Designing a minibinder against bacterial ribosome hibernation promoting factor

The target is bacterial ribosome hibernation promoting factor, with this sequence: MTIRITGRHLDITPALREYVQTRFQRLDRYDLKVGSLQVVLGVEKLRHTAEVVGTVNGKPLQAKTSTREMYASIDELIDRVDAQFRKWKGRLADHKPERVSKSRRRVGTA

The starting binder has this sequence: GPLSEAEEDALIIRQFRQLLELLKRKMAAKGGGEEEREKVDADADAYAAYIRVMASMDQAEKRQMLAELKAYVESQ

Here is the predicted structure of the unmutated complex.
Amino acid sequence: MTIRITGRHLDITPALREYVQTRFQRLDRYDLKVGSLQVVLGVEKLRHTAEVVGTVNGKPLQAKTSTREMYASIDELIDRVDAQFRKWKGRLADHKPERVSKSRRRVGTA
Amino acid sequence: GPLSEAEEDALIIRQFRQLLELLKRKMAAKGGGEEEREKVDADADAYAAYIRVMASMDQAEKRQMLAELKAYVESQ
Repeated sequence: MTIRITGRHLDITPALREYVQTRFQRLDRYDLKVGSLQVVLGVEKLRHTAEVVGTVNGKPLQAKTSTREMYASIDELIDRVDAQFRKWKGRLADHKPERVSKSRRRVGTA
Repeated sequence: GPLSEAEEDALIIRQFRQLLELLKRKMAAKGGGEEEREKVDADADAYAAYIRVMASMDQAEKRQMLAELKAYVESQ
């Protein structure tokens, strides 16, 4: 997946960039079609915000978190995105069209 | 000549808002079940949040987002 990271009133250090990239790259395990993700990290007063937008399997992804520490905001953001990915992955498994192999029915062959 | 960078930005954002309004009209005209409308409403709210972060995107990224919204609206 492609991740762009931008700061608002905050310089994005190499360490912070690596942290965000590593955490989001773990989401590749869900094997969803992820478009470019835009991650915006910001500071206003004592609040550190982390927000992501992008497209996953043709649907919009958006989440925003705000805490007193940037790494905590990023961790919460990832947890929310992970929960959305799990939900979408679970729906695909539950609502996968049974294109069925008609062979799944054991209703007599004759 | 070509539009300035600021004029191109304003055009892309205006087109994005226009597509969101079209999406809302399609939802209002749809007659589908409440569950289907709720799903499209949630997607519309997510796309509206993109406007909040567009100032942080370059123009190619804005155009990609616009193209994705256009495809979504056409699929509804």

Every structure and outcome described here is a computed prediction, and none has been tested in the laboratory.

The first round makes D58Y in a loop of the binder, and the mutation is predicted to be harmless. The aspartate forms a salt bridge with target R4, which a neutral tyrosine cannot do. The variant has no reliably modelled position on the target, so its contacts cannot explain the tolerance. The starting design remains the running best.

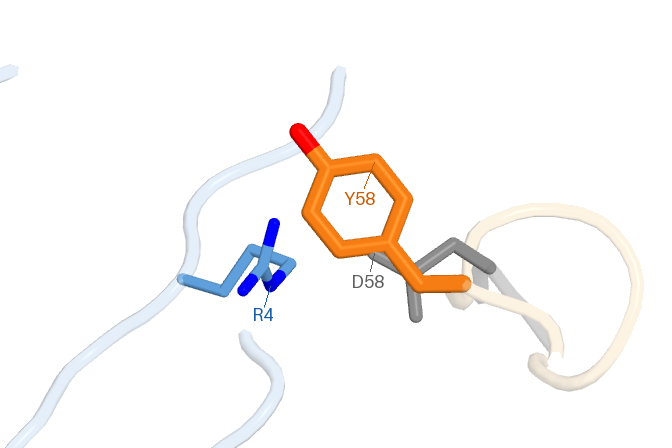
D58Y beside target R4, with the old side chain in gray, the new one in orange and the target in blue. Throughout, dashed lines are the polar contacts of just the one model drawn; a bond that most other predictions lack is treated as absent in the text.

Round two combines D43W, M57E and E61Y, and is predicted to weaken binding. In the running best, binder D43 pairs with target K59, binder M57 rests on target Q38, and binder E61 both pairs with target R4 and hydrogen bonds to that glutamine. Removing the acidic partners of these salt bridges is a plausible cost, but the variant's placement is uncertain and no single mutation can be blamed.

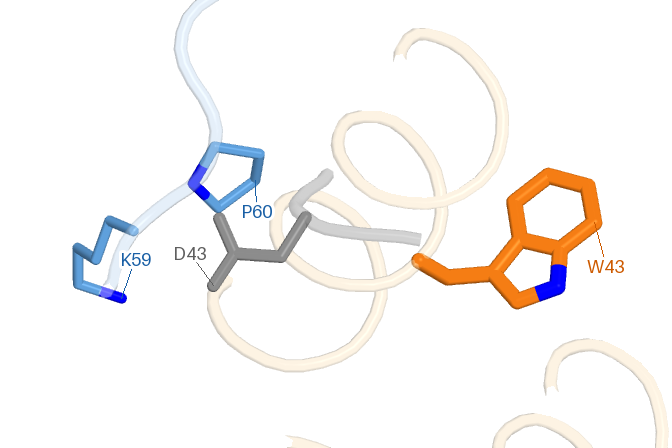
D43W overlaid on the earlier design's pose, near target K59 and P60.

Round three tries D58E, which leaves predicted binding about the same. Glutamate keeps the negative charge but does not hold the salt bridge with target R4, while binder R52 gains a backbone hydrogen bond to target R8. Together with D58Y, this suggests that the bridge from position 58 is dispensable. The mutation is not kept.

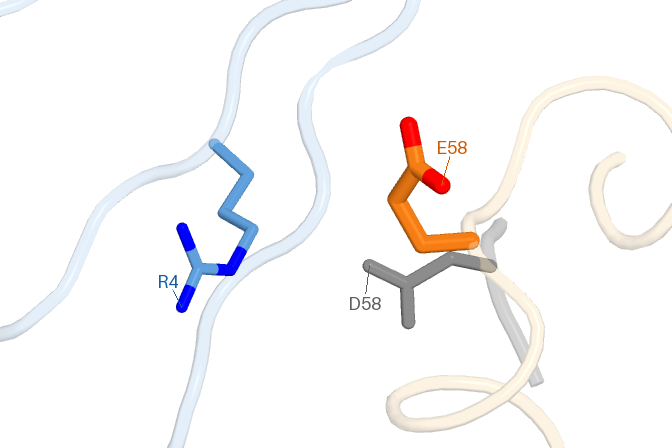
D58E shown with target R4.

In round four, Y47L, Y50F and L69M together are predicted to strengthen binding greatly. On the binder's second helix, position 47 gives up its contact with target P60. Position 50 loses its hydroxyl and its hydrogen bond to the backbone of target G54, and now only grazes target V53. On the third helix, M69 reaches target P60, where leucine had no lasting contact. Binder M65 also settles against target G54, and binder Y72 against target K59 and P60.

Packing thus shifts toward the third helix, whose methionines and aromatic ring may cover this largely nonpolar patch better. The share of each mutation is unknown, and all three go into the new running best.

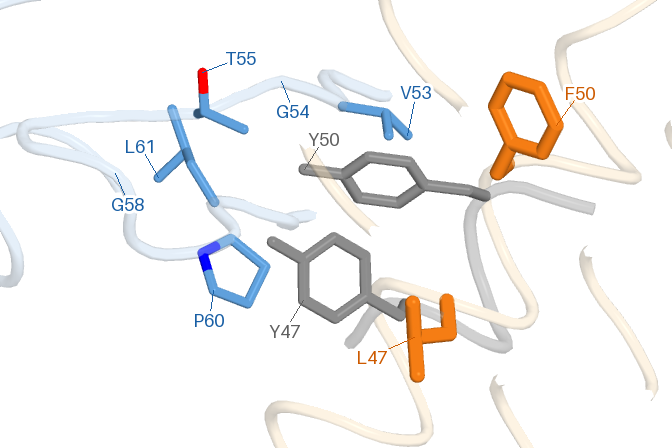
Y50F and Y47L with target V53, G54, T55, G58, P60 and L61.

Round five introduces E68H, and the variant is predicted to bind far worse. The glutamate, on the third helix, lies against target T55 and hydrogen bonds to it. A rigid, mostly neutral histidine probably cannot reproduce that arrangement, although the modelled complex is too uncertain to show what it does.

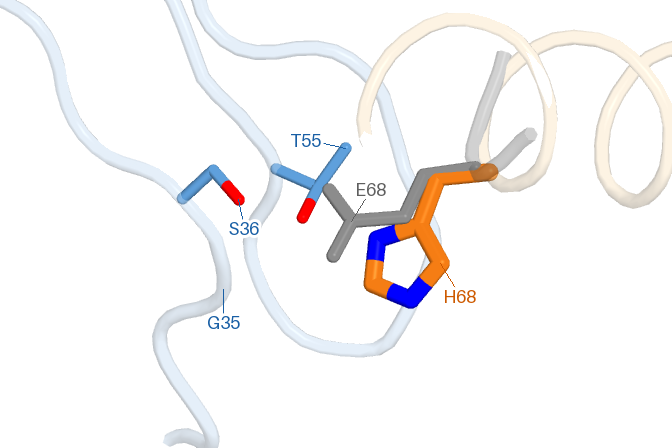
E68H overlaid on the earlier design's pose, near target G35, S36 and T55.

V53R, in round six, is predicted to be very harmful. Binder V53 sits on the second helix and meets two strand valines of the target, V40 and V53. The variant cannot be placed with confidence, but a long, charged arginine is likely a poor match for a spot suited to a small hydrophobic group.

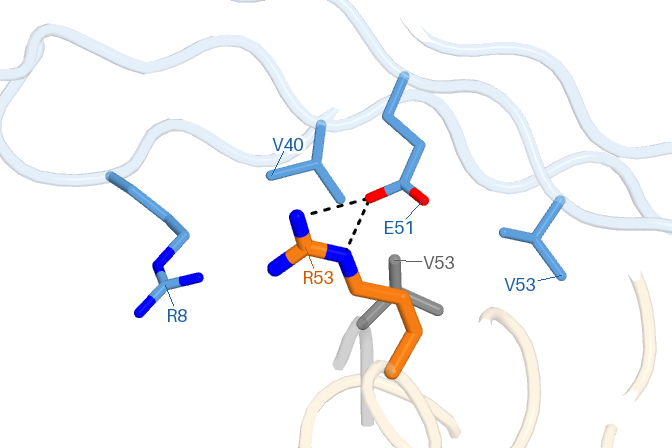
Binder V53R among target R8, V40, E51 and V53.

Round seven makes F50E, which is predicted to weaken binding sharply. The phenylalanine only brushes target V53, so direct contact hardly accounts for the loss, and the variant yields no trustworthy complex. Perhaps a charge is costly beside this nonpolar surface, or the ring supports the binder's own fold.

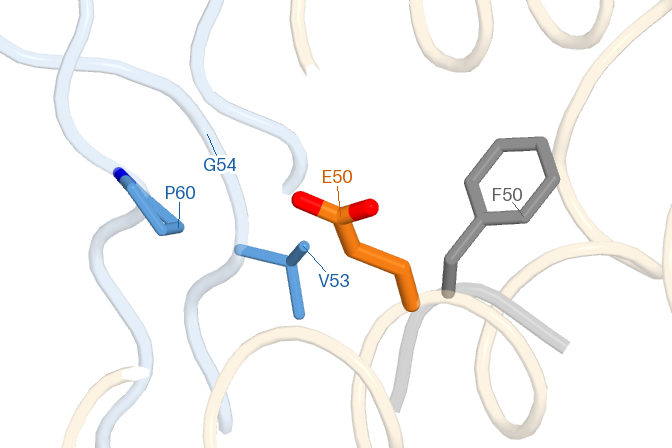
F50E near target V53, G54 and P60.

Round eight brings E35D, S56L and M65S, and the design is predicted to bind much worse. Beforehand, binder E35 forms a salt bridge with target R91, binder S56 touches target T6, and binder M65 covers target G54. A shorter acid, a bulkier group at 56 or the loss of methionine's nonpolar reach could each matter. With no dependable placement, they cannot be told apart.

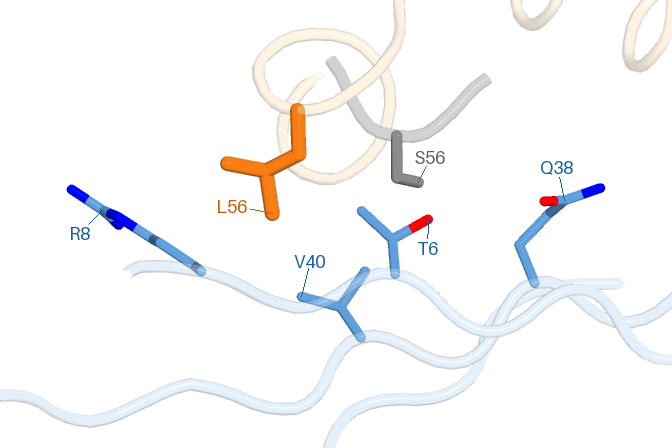
S56L with target T6, R8, Q38 and V40.

In round nine, S56Q, E68D and Y72W are jointly predicted to be very harmful. The original residues contact target T6, target T55, and target K59 and P60, respectively, and the new contacts are unresolved. Aspartate may be too short for the hydrogen bond to target T55, or tryptophan too large for the tyrosine's place, but the result judges only the combination.

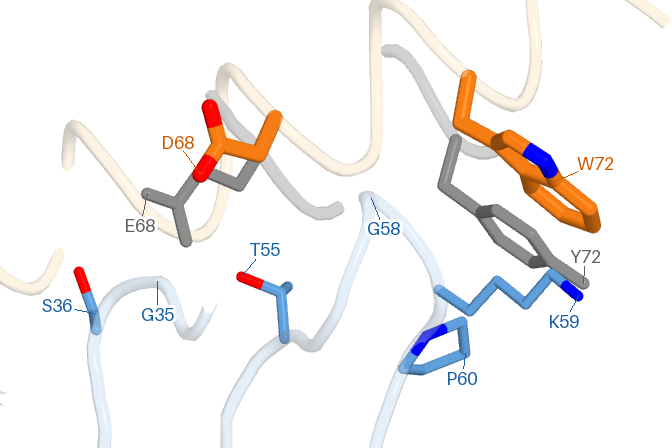
Y72W and E68D overlaid on the earlier design's pose, with target G35, S36, T55, G58, K59 and P60.

Round ten tests M27R, A46M and R52K, a set predicted to weaken binding. Position 27, on the first helix, makes no lasting target contact in either form. Binder M46 extends the alanine's contact with target P60 to target V53 and Q62. Binder K52 retains the salt bridge with target E51 and leans on target R8. Elsewhere, binder A49 and S56 gain interactions while binder M65 leaves target G54. Added contacts evidently need not improve a design, and the cause of the decline is unclear.

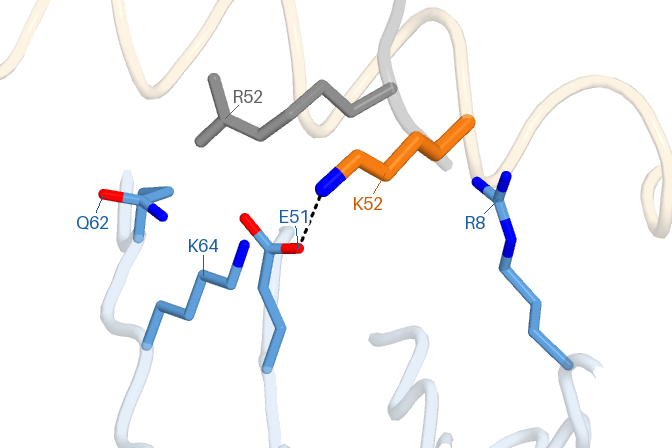
R52K with target R8, E51, Q62 and K64.

Round eleven combines E35R, F50E and D58L, and predicted binding is far weaker. The mutations at 35 and 58 remove the acidic partners of target R91 and R4, the first by reversing the charge. The new arrangement cannot be modelled reliably, but F50E alone is already predicted to be very harmful and may be explanation enough.

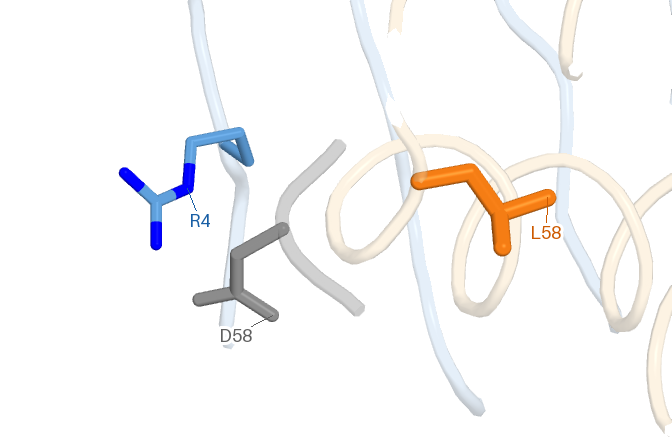
D58L overlaid on the earlier design's pose, beside target R4.

Round twelve makes D43F, and the variant is predicted to bind far better. Both side chains, on the second helix, only skim target P60, and the aspartate has already lost its original salt bridge with target K59. Replacing an unpaired charge with a nonpolar ring may let the binder seat itself better. The visible changes lie elsewhere: binder A49 meets target V53, binder S56 hydrogen bonds to target T6, and binder E68 bonds to the backbone of target S36, while some packing on target G54 and T55 is lost. This becomes the running best.

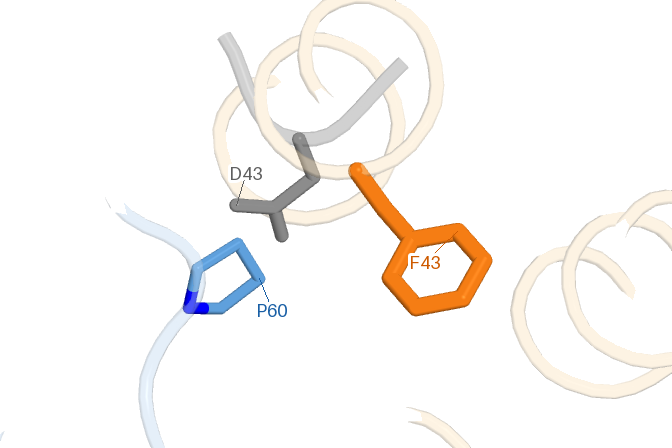
D43F beside target P60.

R52K on its own, in round thirteen, is predicted to weaken binding greatly. Lysine preserves the salt bridge with target E51 and still lies near the like charge of target K64. However, the backbone hydrogen bond to target R8 disappears, as do the hydrogen bonds from binder E68 to target S36. Positive charge alone seems insufficient, and arginine's longer, flatter side chain may help set the binder's position.

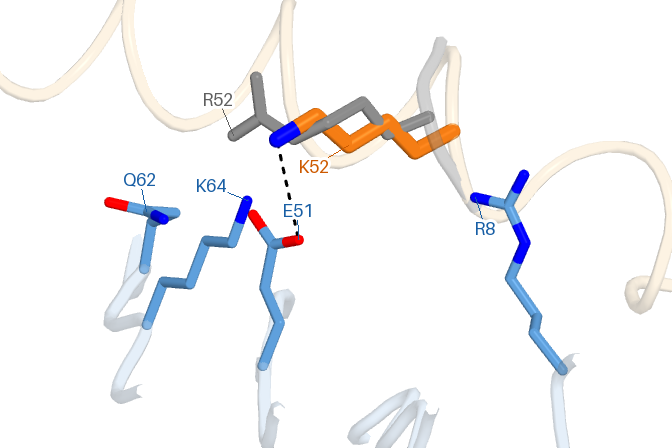
R52K surrounded by target R8, E51, Q62 and K64.

Round fourteen tries Y72Q, predicted to be very harmful. The tyrosine spans target G58, K59 and P60, whereas glutamine misses the proline. Across the interface, binder S56 also leaves target T6, and binder R52 loses its bond to target R8. Aromatic rings stack well on proline, and new packing by binder V53 and M65 apparently does not compensate.

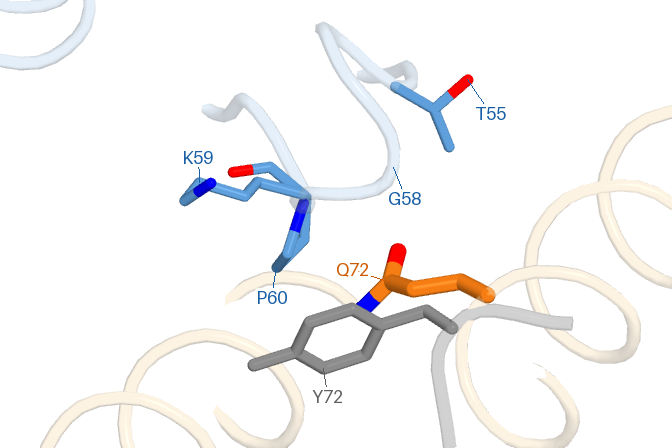
Y72Q with target T55, G58, K59 and P60.

With F43T, in round fifteen, the design is predicted to bind worse. Threonine has the same marginal contact with target P60, but two hydrogen bonds that arrived with phenylalanine, to target T6 and the backbone of target S36, are lost. Binder M69 also slips off target T55. This supports an indirect role for the ring, which stays in the running best.

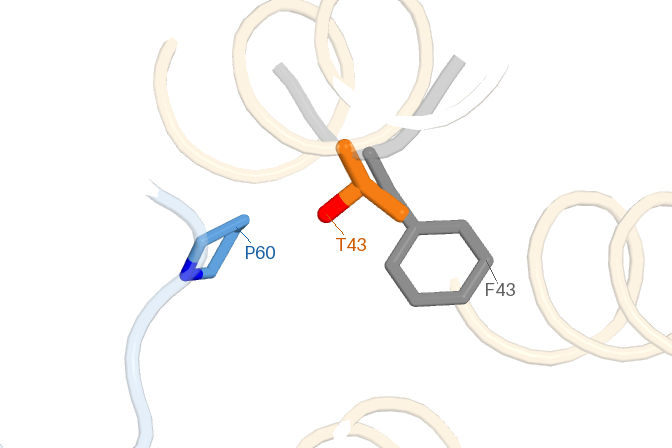
F43T next to target P60.

Round sixteen makes D45T on the second helix and is predicted to be harmless. Threonine sits against target Q62 more fully than aspartate does, and binder M65 picks up a contact with target S36. These additions appear to count for little, and the mutation is not carried forward.

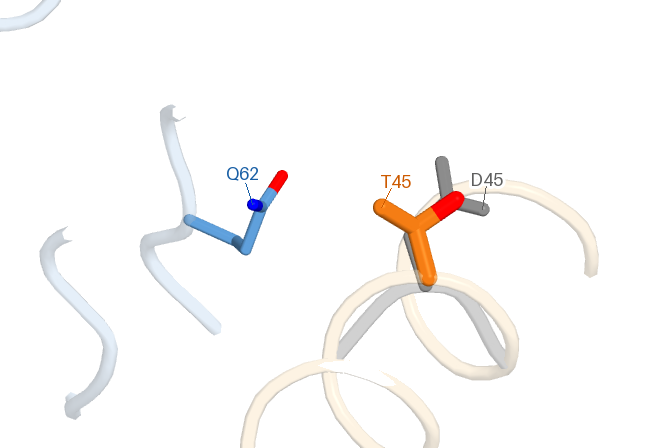
D45T beside target Q62.

In round seventeen, A49N, V53I and M57L are predicted to weaken binding severely. Binder A49 fits against target E51, V53 and Q62, binder V53 against target V40 and V53, and binder M57 against target Q38. Larger groups at 49 and 53 could crowd the target's strands. That remains an inference, since the mutations come together and the variant's placement is unclear.

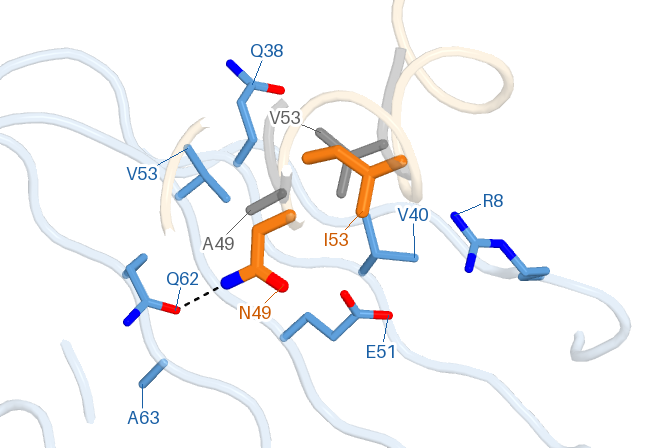
Binder A49N and V53I facing target R8, Q38, V40, E51, V53, Q62 and A63.

Round eighteen introduces E68Y, and the variant is predicted to bind far worse. In the running best, the glutamate hydrogen bonds to the side chains of target S36 and T55 and to the backbone of target S36. Tyrosine lies against target G35 and T55 but makes none of these bonds. As with histidine, a ring seems unable to replace a carboxylate that accepts hydrogen bonds from several directions.

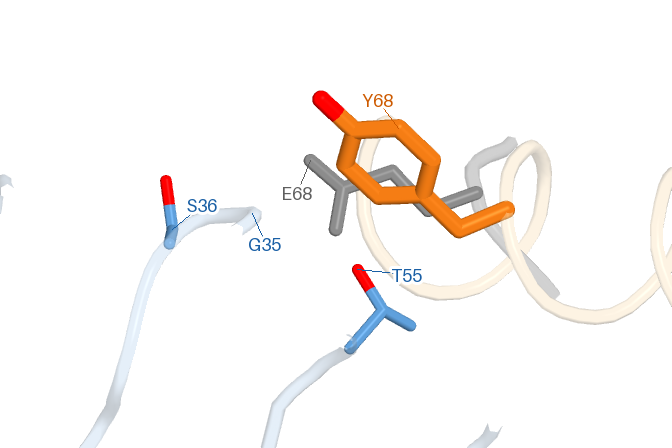
E68Y with target G35, S36 and T55.

Round nineteen makes S56Q alone, and it is predicted to be helpful. Glutamine gives up the serine's hydrogen bonds to target R4 and T6, but stays against the threonine and reaches target V40. Binder E38 also gains a salt bridge with target R91. The longer side chain probably covers the strands better, which suggests that the loss in round nine comes from the accompanying mutations or the different background. S56Q is kept.

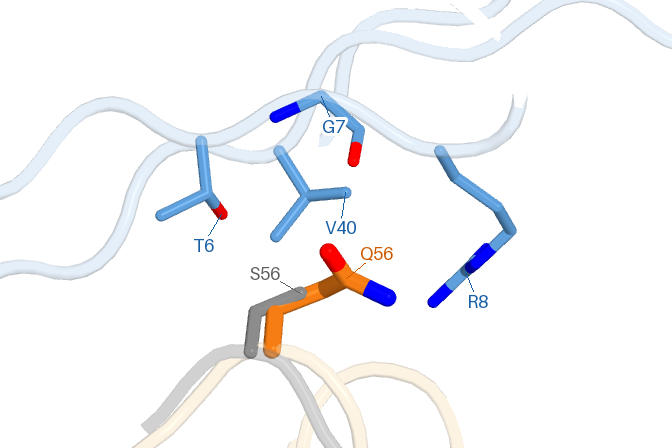
S56Q with target T6, G7, R8 and V40.

The best design overall carries D43F, Y47L, Y50F, S56Q and L69M. It has a confidently modelled interface and is predicted to bind far better than the start.

Its sequence is: GPLSEAEEDALIIRQFRQLLELLKRKMAAKGGGEEEREKVDAFADALAAFIRVMAQMDQAEKRQMLAEMKAYVESQ

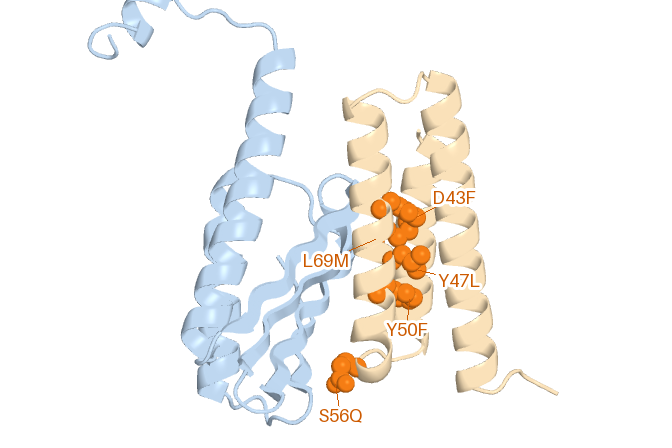
The whole final complex, with the target in pale blue, the binder in pale orange and the side chains that differ from the start as orange spheres.

Against this target, the predictions favor nonpolar packing across the strands, held by well-placed polar groups. On the binder's third helix, that means methionines at 65 and 69 over target V53, G54, T55 and P60, tyrosine at 72 against that proline, and glutamate at 68 to hydrogen bond with target S36 and T55. On the second helix, they favor small nonpolar residues at 49 and 53, arginine at 52 beside target E51 and R8, and glutamine at 56 reaching target T6 and V40. Phenylalanine suits binder positions 43 and 50 despite little direct contact. Binder M57 meets target Q38, and binder E38 and E61 pair with target R91 and R4, though none of these three is tested alone. Binder positions 45 and 58 tolerate the changes tried singly.

The predictions argue against charge at binder positions 50 and 53, small polar residues at 43, lysine at 52, a ring at 68 and the loss of the ring at 72.